# Designing a nanobody against a DUF5678 protein

The target is a DUF5678 domain-containing protein from the Parcubacteria group.

Target sequence: MSEKFIGKNIKLSLEFDRYLSKHPDTFKKIPKGACVVITVKGDDAFNRQSKILVDKTRTKTRKCIEARKEGSRWILQPSAV

Starting nanobody, numbered sequentially along the chain: QVQLVESGGGLVQAGDSLRLSCAASGRTDDIIAMAWFRQAPGKEREFVAAISRDDDSAYYADSVRGRFTISKDNAKNTVNLRMNSLKSEDTAIYYCAAQNYGFVSDEDGYKRWFYWGQGTQVTVSS

Predicted structure:
Amino acid sequence: MSEKFIGKNIKLSLEFDRYLSKHPDTFKKIPKGACVVITVKGDDAFNRQSKILVDKTRTKTRKCIEARKEGSRWILQPSAV
Amino acid sequence: QVQLVESGGGLVQAGDSLRLSCAASGRTDDIIAMAWFRQAPGKEREFVAAISRDDDSAYYADSVRGRFTISKDNAKNTVNLRMNSLKSEDTAIYYCAAQNYGFVSDEDGYKRWFYWGQGTQVTVSS
Repeated sequence: MSEKFIGKNIKLSLEFDRYLSKHPDTFKKIPKGACVVITVKGDDAFNRQSKILVDKTRTKTRKCIEARKEGSRWILQPSAV
Repeated sequence: QVQLVESGGGLVQAGDSLRLSCAASGRTDDIIAMAWFRQAPGKEREFVAAISRDDDSAYYADSVRGRFTISKDNAKNTVNLRMNSLKSEDTAIYYCAAQNYGFVSDEDGYKRWFYWGQGTQVTVSS
């Protein structure tokens, strides 16, 4: 993993956490113990590394969801990974 | 599921060095990065440094770059922060954090995928 990826992943993870605390409807859609993949609209390099990380660390019995940042909003969708 | 315990804080003089440690225990397999944050009185918690679990890739806030060094000891599941050339502006409670990929705690109804330590006080007097 690159230094740019580590820093960006931490920043986005904190942003998503803050978003969830302000949006209880979105929070309710995340199953307990869910694997969450963070992606950013328009950043293919980050998105590739994020998906590779999940693939390397996923549990075989856990489904993952994608939290995609689009501007100031977060969209939850099923993960292909 | 992950417990983080910080140590090494204290009172020092400007220009001194200090080393913080954070020990992780519990379900640590899914941790992807460990980090230090700090919070001074009346301010928001701010990022200090982070290190990847898989390698020694590290990332620093501009305010500490060149003075602080983050490192890890995978055998002990610990992360360390060596703080050199301390300034009064570095006075804060320092929190260890661990980023887990895909875990969400629900013990109090909130879902988190960051784990936080209790914090250790660092005070730098002039």

All structures and effects on binding here are computed predictions, and none has been tested by experiment.

## Candidate 1

Q: The starting binder is the first incumbent. It has no reliable pose on the target, so its contacts are unknown. What do G109S, R112K and F114Y, all in CDR3, do?

A: The candidate is predicted to bind more weakly and is dropped. It also lacks a reliable pose, so contacts cannot explain the decline.

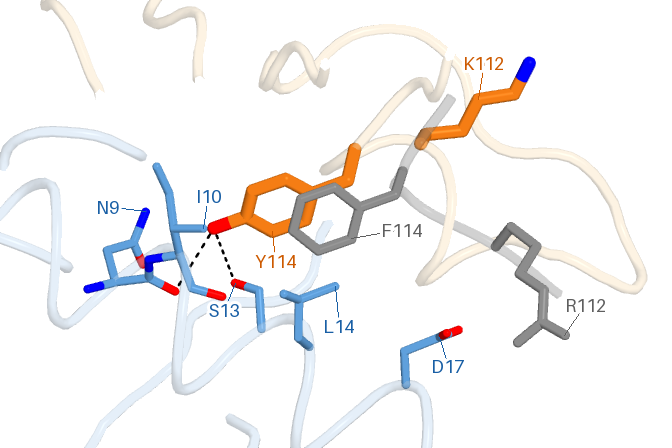
Binder edits F114Y and R112K near target I10, S13, L14 and D17, with old side chains gray, new ones orange and target residues blue. Dashes in these pictures mark polar contacts in a single prediction; the description keeps to bonds found in a majority of the models.

## Candidate 2

Q: A58T adds a small, branched, polar side chain to the binder's CDR2, where A58 has no established partner. What follows?

A: Predicted affinity is about the same, and the incumbent stays. Binder T58 only grazes target E3, probably too lightly to matter.

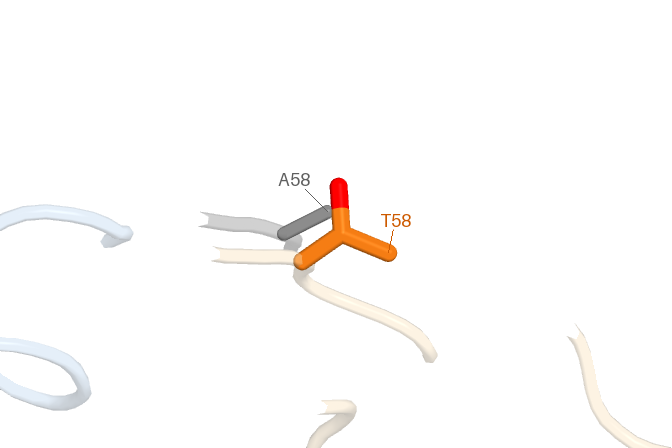
Binder edit A58T, with no target residue close enough to draw.

## Candidate 3

Q: A58K gives the same binder position a long, positively charged side chain. How does it fare?

A: Predicted binding is essentially unchanged, and the edit is not kept. The pose remains uncertain, with no evidence that the lysine finds a partner.

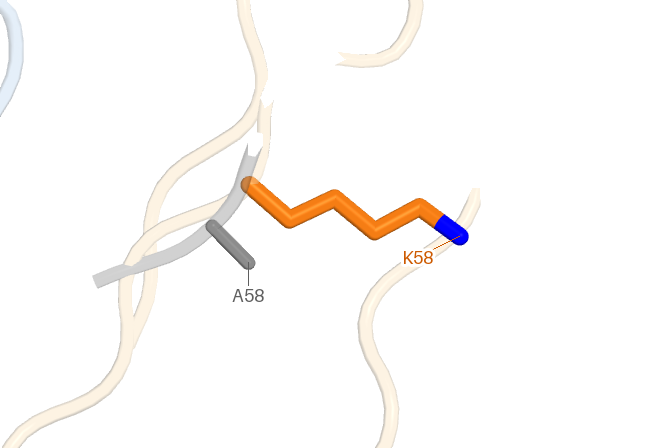
Binder edit A58K, with no target residue within drawing range.

## Candidate 4

Q: Q99T, G102Q and G109W shorten a glutamine and replace two glycines in the binder's CDR3, whose contacts are still unknown. What is the effect?

A: Predicted affinity is lower, so the starting binder remains. No dependable pose emerges. Losing glycines may restrict the loop's shape, but no single edit can be blamed.

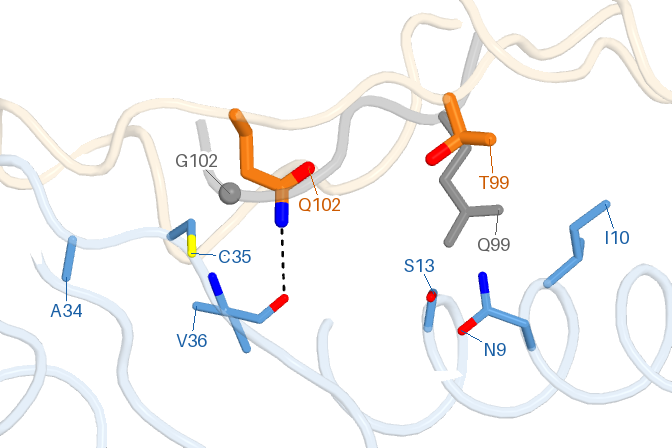
Binder edits G102Q and Q99T near target N9, S13, C35 and V36.

## Candidate 5

Q: S57Y replaces a CDR2 serine, which has no known contacts, with a large aromatic residue. What happens?

A: The modelled interaction is about as strong as before, and the edit is set aside. The added ring does not settle the binder into a pose.

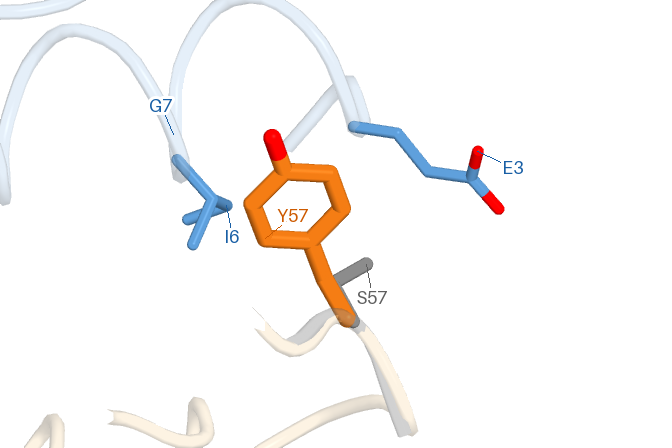
Binder edit S57Y near target E3, I6 and G7, with the old binder laid onto the new pose.

## Candidate 6

Q: W113K trades a bulky CDR3 tryptophan, with no assignable partner yet, for a flexible, charged lysine. What results?

A: Predicted affinity holds about level, and the incumbent stays. With neither design reliably placed, this says little about what the position needs.

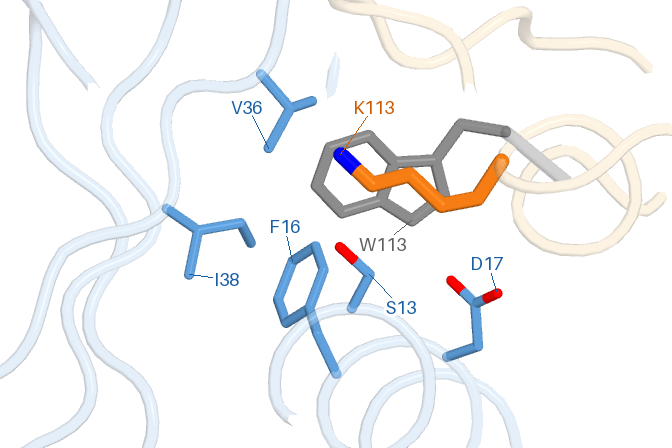
Binder edit W113K near target S13, F16, D17, V36 and I38.

## Candidate 7

Q: Y101A and Y110R replace two CDR3 tyrosines, neither with defined contacts. How does the binder respond?

A: It is predicted to bind more tightly, and this candidate becomes the incumbent. A pose now emerges in which binder A101 rests against target T57, while binder R110 makes no consistent contact. The small alanine may let the loop approach where a tyrosine would not fit, although neither edit is tried alone.

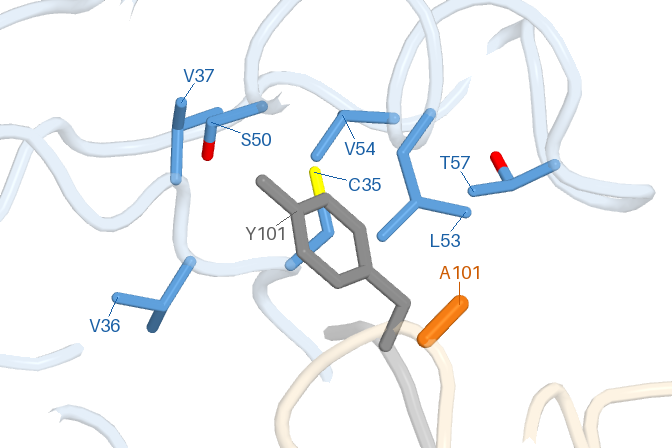
Binder edit Y101A near target C35, V36, L53, V54 and T57.

## Candidate 8

Q: Binder D29, in CDR1, packs against target R58 and forms a salt bridge with it. Binder K111, in CDR3, leans on target F27 and hydrogen-bonds to the backbones of F27 and I30. What do the hydrophobic replacements D29F and K111L do?

A: Predicted affinity barely moves, and neither edit is kept. Binder F29 only brushes target T57, while binder L111 meets target L20. Binder Y59 and F114 gain packing on target I6 and I10, respectively, as binder S52 leaves target I6 and binder F103 leaves target L20. The gains and losses plausibly cancel.

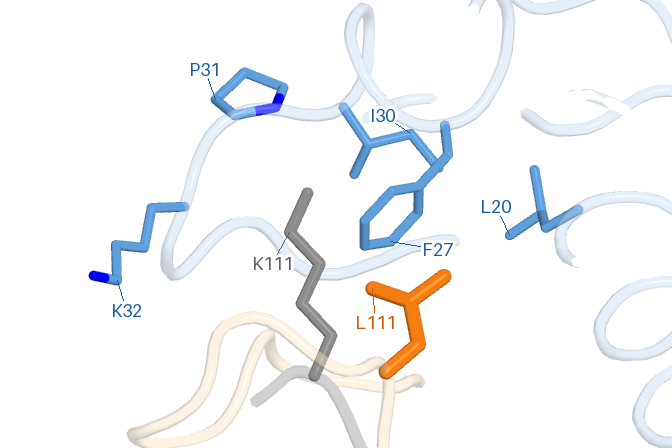
Binder edit K111L near target L20, F27, I30 and K32.

## Candidate 9

Q: Binder D30, in CDR1, lightly touches target R58. Binder F103, in CDR3, lies against target F16, L20, I30 and V36. What comes of D30E and F103L?

A: The modelled interface is about as good as before, so the incumbent stands. The longer binder E30 packs against target T59, hydrogen-bonds to its backbone and forms a salt bridge with target R62. Binder L103 keeps target I30 and V36 and makes a backbone hydrogen bond with target A34, but loses F16 and L20. New polar contacts may offset the leucine's smaller hydrophobic reach.

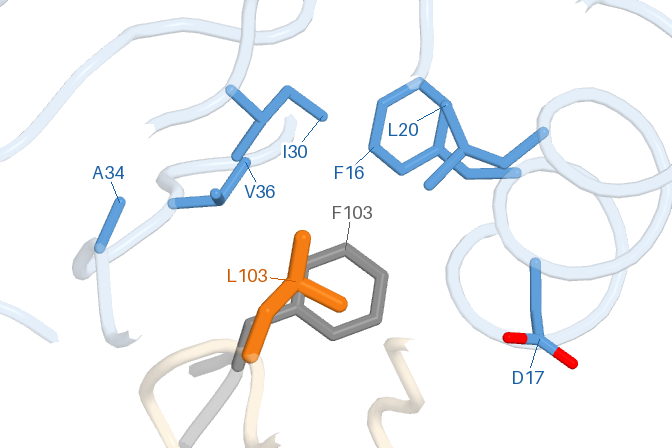
Binder edit F103L near target F16, L20, I30, A34 and V36.

## Candidate 10

Q: Binder I32, in CDR1, packs against target L53, and binder A50, in CDR2, just reaches target I6 and I10. What do I32M and A50S change?

A: The modelled interaction gets weaker, and both edits are discarded. The pose becomes unreliable again. A flexible methionine or a polar serine may suit these hydrophobic partners less well, but there are no contacts to check.

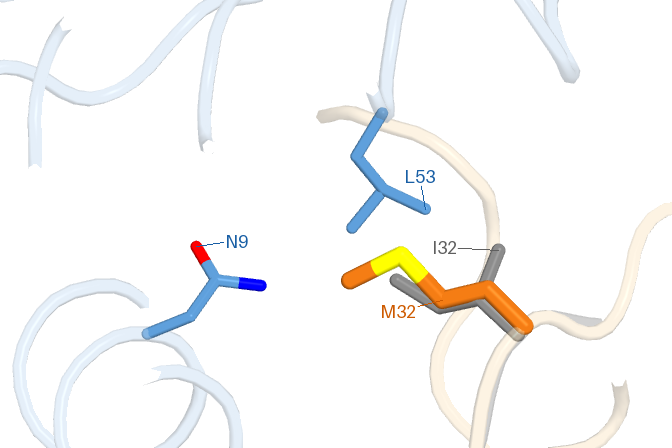
Binder edit I32M near target N9 and L53.

## Candidate 11

Q: A33I enlarges a binder CDR1 residue that makes no consistent contact with the target. What is the outcome?

A: Predicted affinity is higher, and A33I joins the incumbent. Binder I33 now packs against target I10, so the branched side chain probably covers helix surface that alanine cannot reach. Binder D30 also gains packing and a hydrogen bond with target T59, and binder S52 shifts from target I6 to M1. As the only edit, A33I can take the credit.

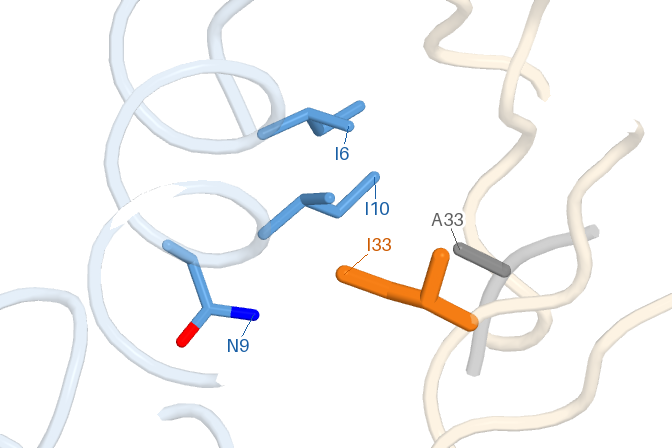
Binder edit A33I near target I6, N9 and I10.

## Candidate 12

Q: Binder I32 rests on target L53, and binder F114, in CDR3, rests on target S13 and L14. What happens with the smaller side chains of I32S and F114I?

A: The candidate is predicted to bind more weakly and is rejected. Binder S32 hardly reaches target L53, binder I114 has no stable contact, and binder I33 loses target I10. Binder R112 and W113 pick up some packing, apparently too little to replace the lost hydrophobic contact.

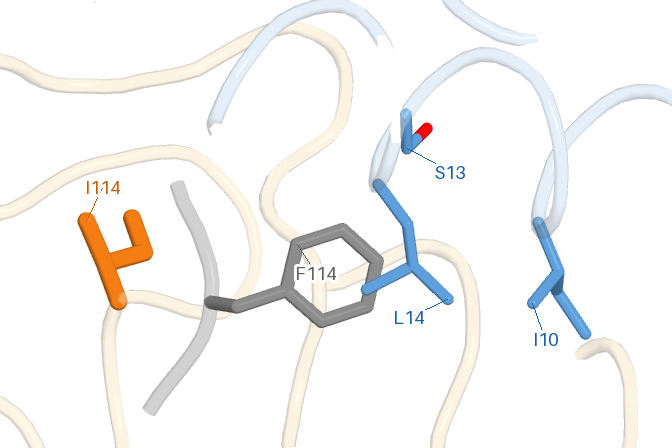
Binder edit F114I near target I10, S13 and L14.

## Candidate 13

Q: I32G removes the binder side chain that meets target L53. A50R puts a long, charged residue where binder A50 grazes target I6 and I10. How does the pair fare?

A: Predicted affinity is far lower, and the incumbent is retained. No trustworthy pose remains. Arginine may crowd the hydrophobic helix face while glycine gives up packing and loosens CDR1, but their effects cannot be separated.

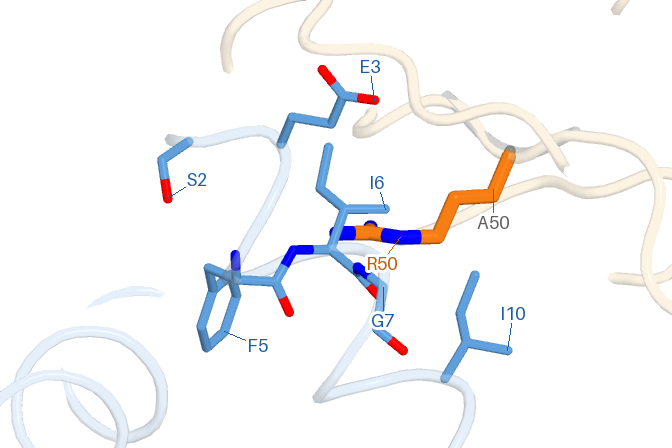
Binder edit A50R near target E3, F5, I6, G7 and I10, with the variant laid onto the earlier design's pose.

## Candidate 14

Q: Binder D55, in CDR2, hydrogen-bonds to the backbone of target M1. Binder Q99, in CDR3, hydrogen-bonds to target N9 and S13. What do D55T and Q99M do?

A: The modelled interface deteriorates, and the edits are dropped. Binder T55 and M99 merely brush target M1 and N9, respectively, and the salt bridge from binder D54 to target K56 also disappears. The lost hydrogen bonds are a likely cause: methionine is similar to glutamine in size but lacks its amide donor and acceptor.

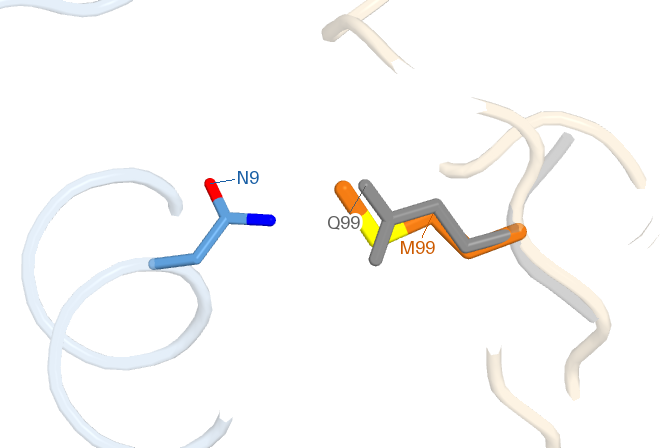
Binder edit Q99M near target N9, with the old binder laid onto the new pose.

## Candidate 15

Q: Binder M34, in CDR1, has no regular target contact. In CDR3, binder S105 touches target K32, and binder W113 covers target S13, F16, V36 and I38. What follows from M34L, S105Y and W113P?

A: The modelled interface improves, and all three edits carry forward. Binder Y105 spreads over target L20, F27, I30 and V36 and forms a backbone hydrogen bond with target G33. Binder P113 sits against target D17, while binder L34 makes no steady contact.

Elsewhere, binder F103 gains a backbone hydrogen bond with target V36, and binder I33 gains target M1 and I6. Binder D30 loses target T59, and binder I32 loses its packing on target L53. The gain may come from CDR3 rearranging over the hydrophobic patch, though no edit is isolated.

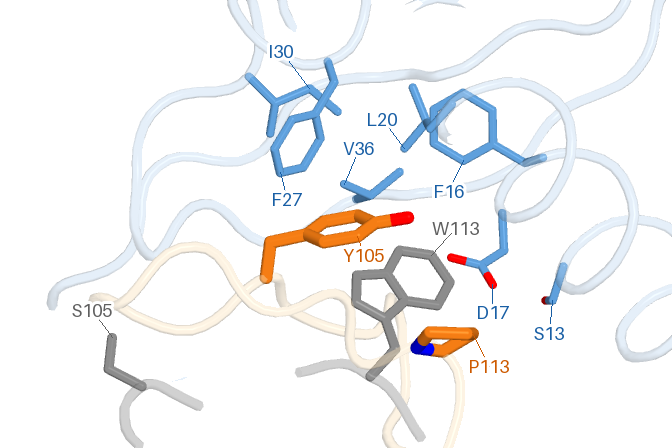
Binder edits S105Y and W113P near target F16, D17, L20, F27, I30 and V36, with the old binder laid onto the new pose.

## Candidate 16

Q: In CDR2, binder D55 and S57 both hydrogen-bond to the backbone of target M1, and binder Y59 lies along target E3, I6 and G7. What is the effect of D55N, S57D and Y59G?

A: The modelled interaction gets much weaker, so the incumbent stays. Binder D57 keeps the hydrogen bond and packs against target M1, but binder N55 loses its bond and binder G59 scarcely touches the helix. Binder I33 also loses target I6, and binder F103 loses target I38. Removing the tyrosine ring and one bond to the target's N-terminus probably undermines this side of the interface.

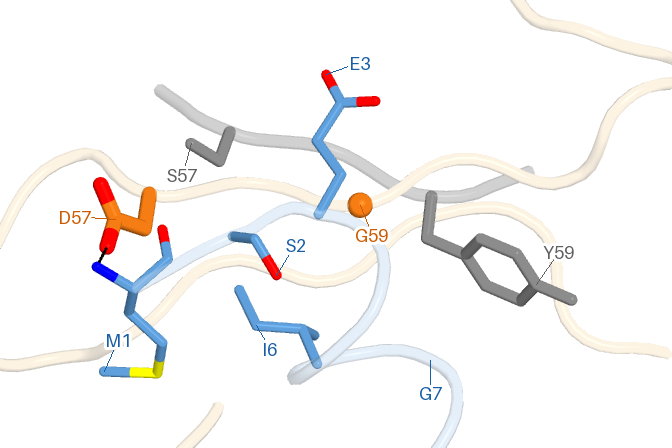
Binder edits S57D and Y59G near target M1, E3, I6 and G7.

## Candidate 17

Q: Binder I32 now only skims target M1 and L53, and binder A58 skims target E3 and I6. What do I32L and A58I bring?

A: Predicted affinity is lower, and neither edit is adopted. Binder L32 does pack against target L53, and binder D54 gains a salt bridge with target K56, but binder I58 makes no closer contact than alanine. Meanwhile, binder I33 loses target M1 and I6, which may outweigh those gains.

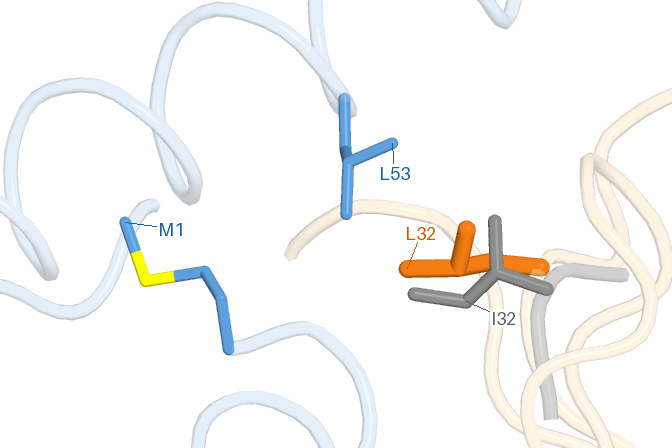
Binder edit I32L near target M1 and L53.

## Candidate 18

Q: In CDR3, binder V104 packs against target G33 and C35. Binder K111 lies against target D17, L20 and F27 and hydrogen-bonds to target S21. What results from V104G and K111L?

A: The candidate is predicted to bind more tightly and becomes the incumbent. Binder G104 has no lasting contact, and binder L111 packs against target V36. Binder F103 trades its backbone hydrogen bond with target V36 for one with target R62. Binder Y105 leaves target F27, packs against G33 and hydrogen-bonds to the backbone of A34, while binder I33 loses target I6.

Glycine may give the loop freedom to reseat itself. K111L also appears in candidate 8 without a net gain, but the background and accompanying edit differ, so the credit remains shared.

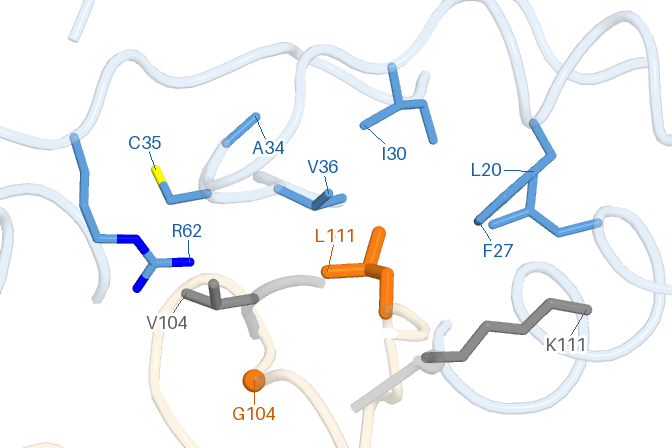
Binder edits K111L and V104G near target L20, F27, A34, C35, V36 and R62.

## Candidate 19

Q: Neither binder T28, in CDR1, nor binder R112, in CDR3, contacts the target consistently. What do T28L and R112T do?

A: Predicted affinity stays about the same, and the incumbent is kept. Binder L28 finds no partner, binder T112 only grazes target D17, and binder I33 regains target I6. Both edited positions seem peripheral.

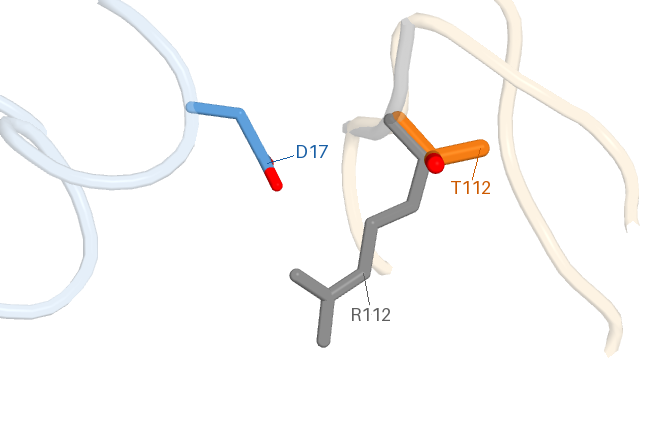
Binder edit R112T near target D17.

## What this target wants from a binder

The best design is candidate 18, carrying A33I, M34L, Y101A, V104G, S105Y, Y110R, K111L and W113P. It is predicted to bind far more tightly than the starting nanobody, and its interface is modelled with confidence.

Final sequence: QVQLVESGGGLVQAGDSLRLSCAASGRTDDIIILAWFRQAPGKEREFVAAISRDDDSAYYADSVRGRFTISKDNAKNTVNLRMNSLKSEDTAIYYCAAQNAGFGYDEDGRLRPFYWGQGTQVTVSS

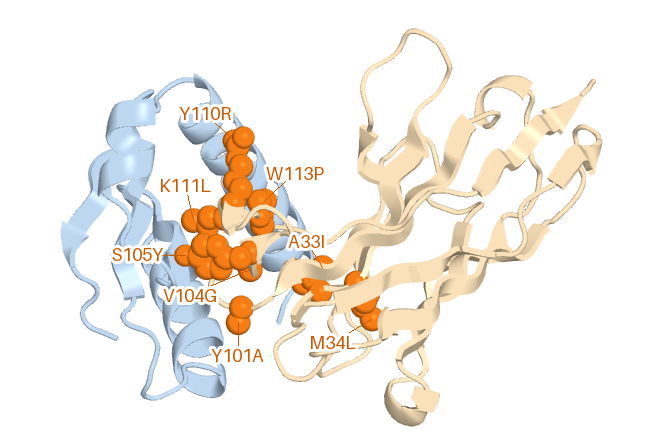
The whole final complex, with the target pale blue, the binder pale orange and the side chains that differ from the start shown as orange spheres.

The predictions favor hydrophobic and aromatic cover along the target's N-terminal helical region. Binder I33 meets target M1, and binder Y59 lies on target E3, I6 and G7. The binder's framework F47 and F37 cover target I10 and L14, respectively, and binder F114 touches both.

They also favor a CDR3 that fits closely around the target strand bearing V36. Binder F103 supplies an aromatic ring against target S13, F16, V36 and I38, the surface once covered by binder W113. Binder L111 adds packing on target V36, P113 on target S13 and D17, and Y105 on target G33. Small residues at binder positions 101, 102 and 104 appear to suit this fit, with A101 against target T57 and the G102 backbone bonded to target V36 and R62.

Polar partners complete the modelled interface. Binder D55 and S57 hydrogen-bond to the backbone of target M1, binder Q99 hydrogen-bonds to target N9 and S13, and binder R65 forms a salt bridge with target E3.

The predictions disfavor removing the hydrogen bonds at binder positions 55 and 99, losing the rings at 59 and 114, placing a large charged residue at 50, or replacing I32. Each of these warnings comes from combined edits, so it applies less certainly to any one position.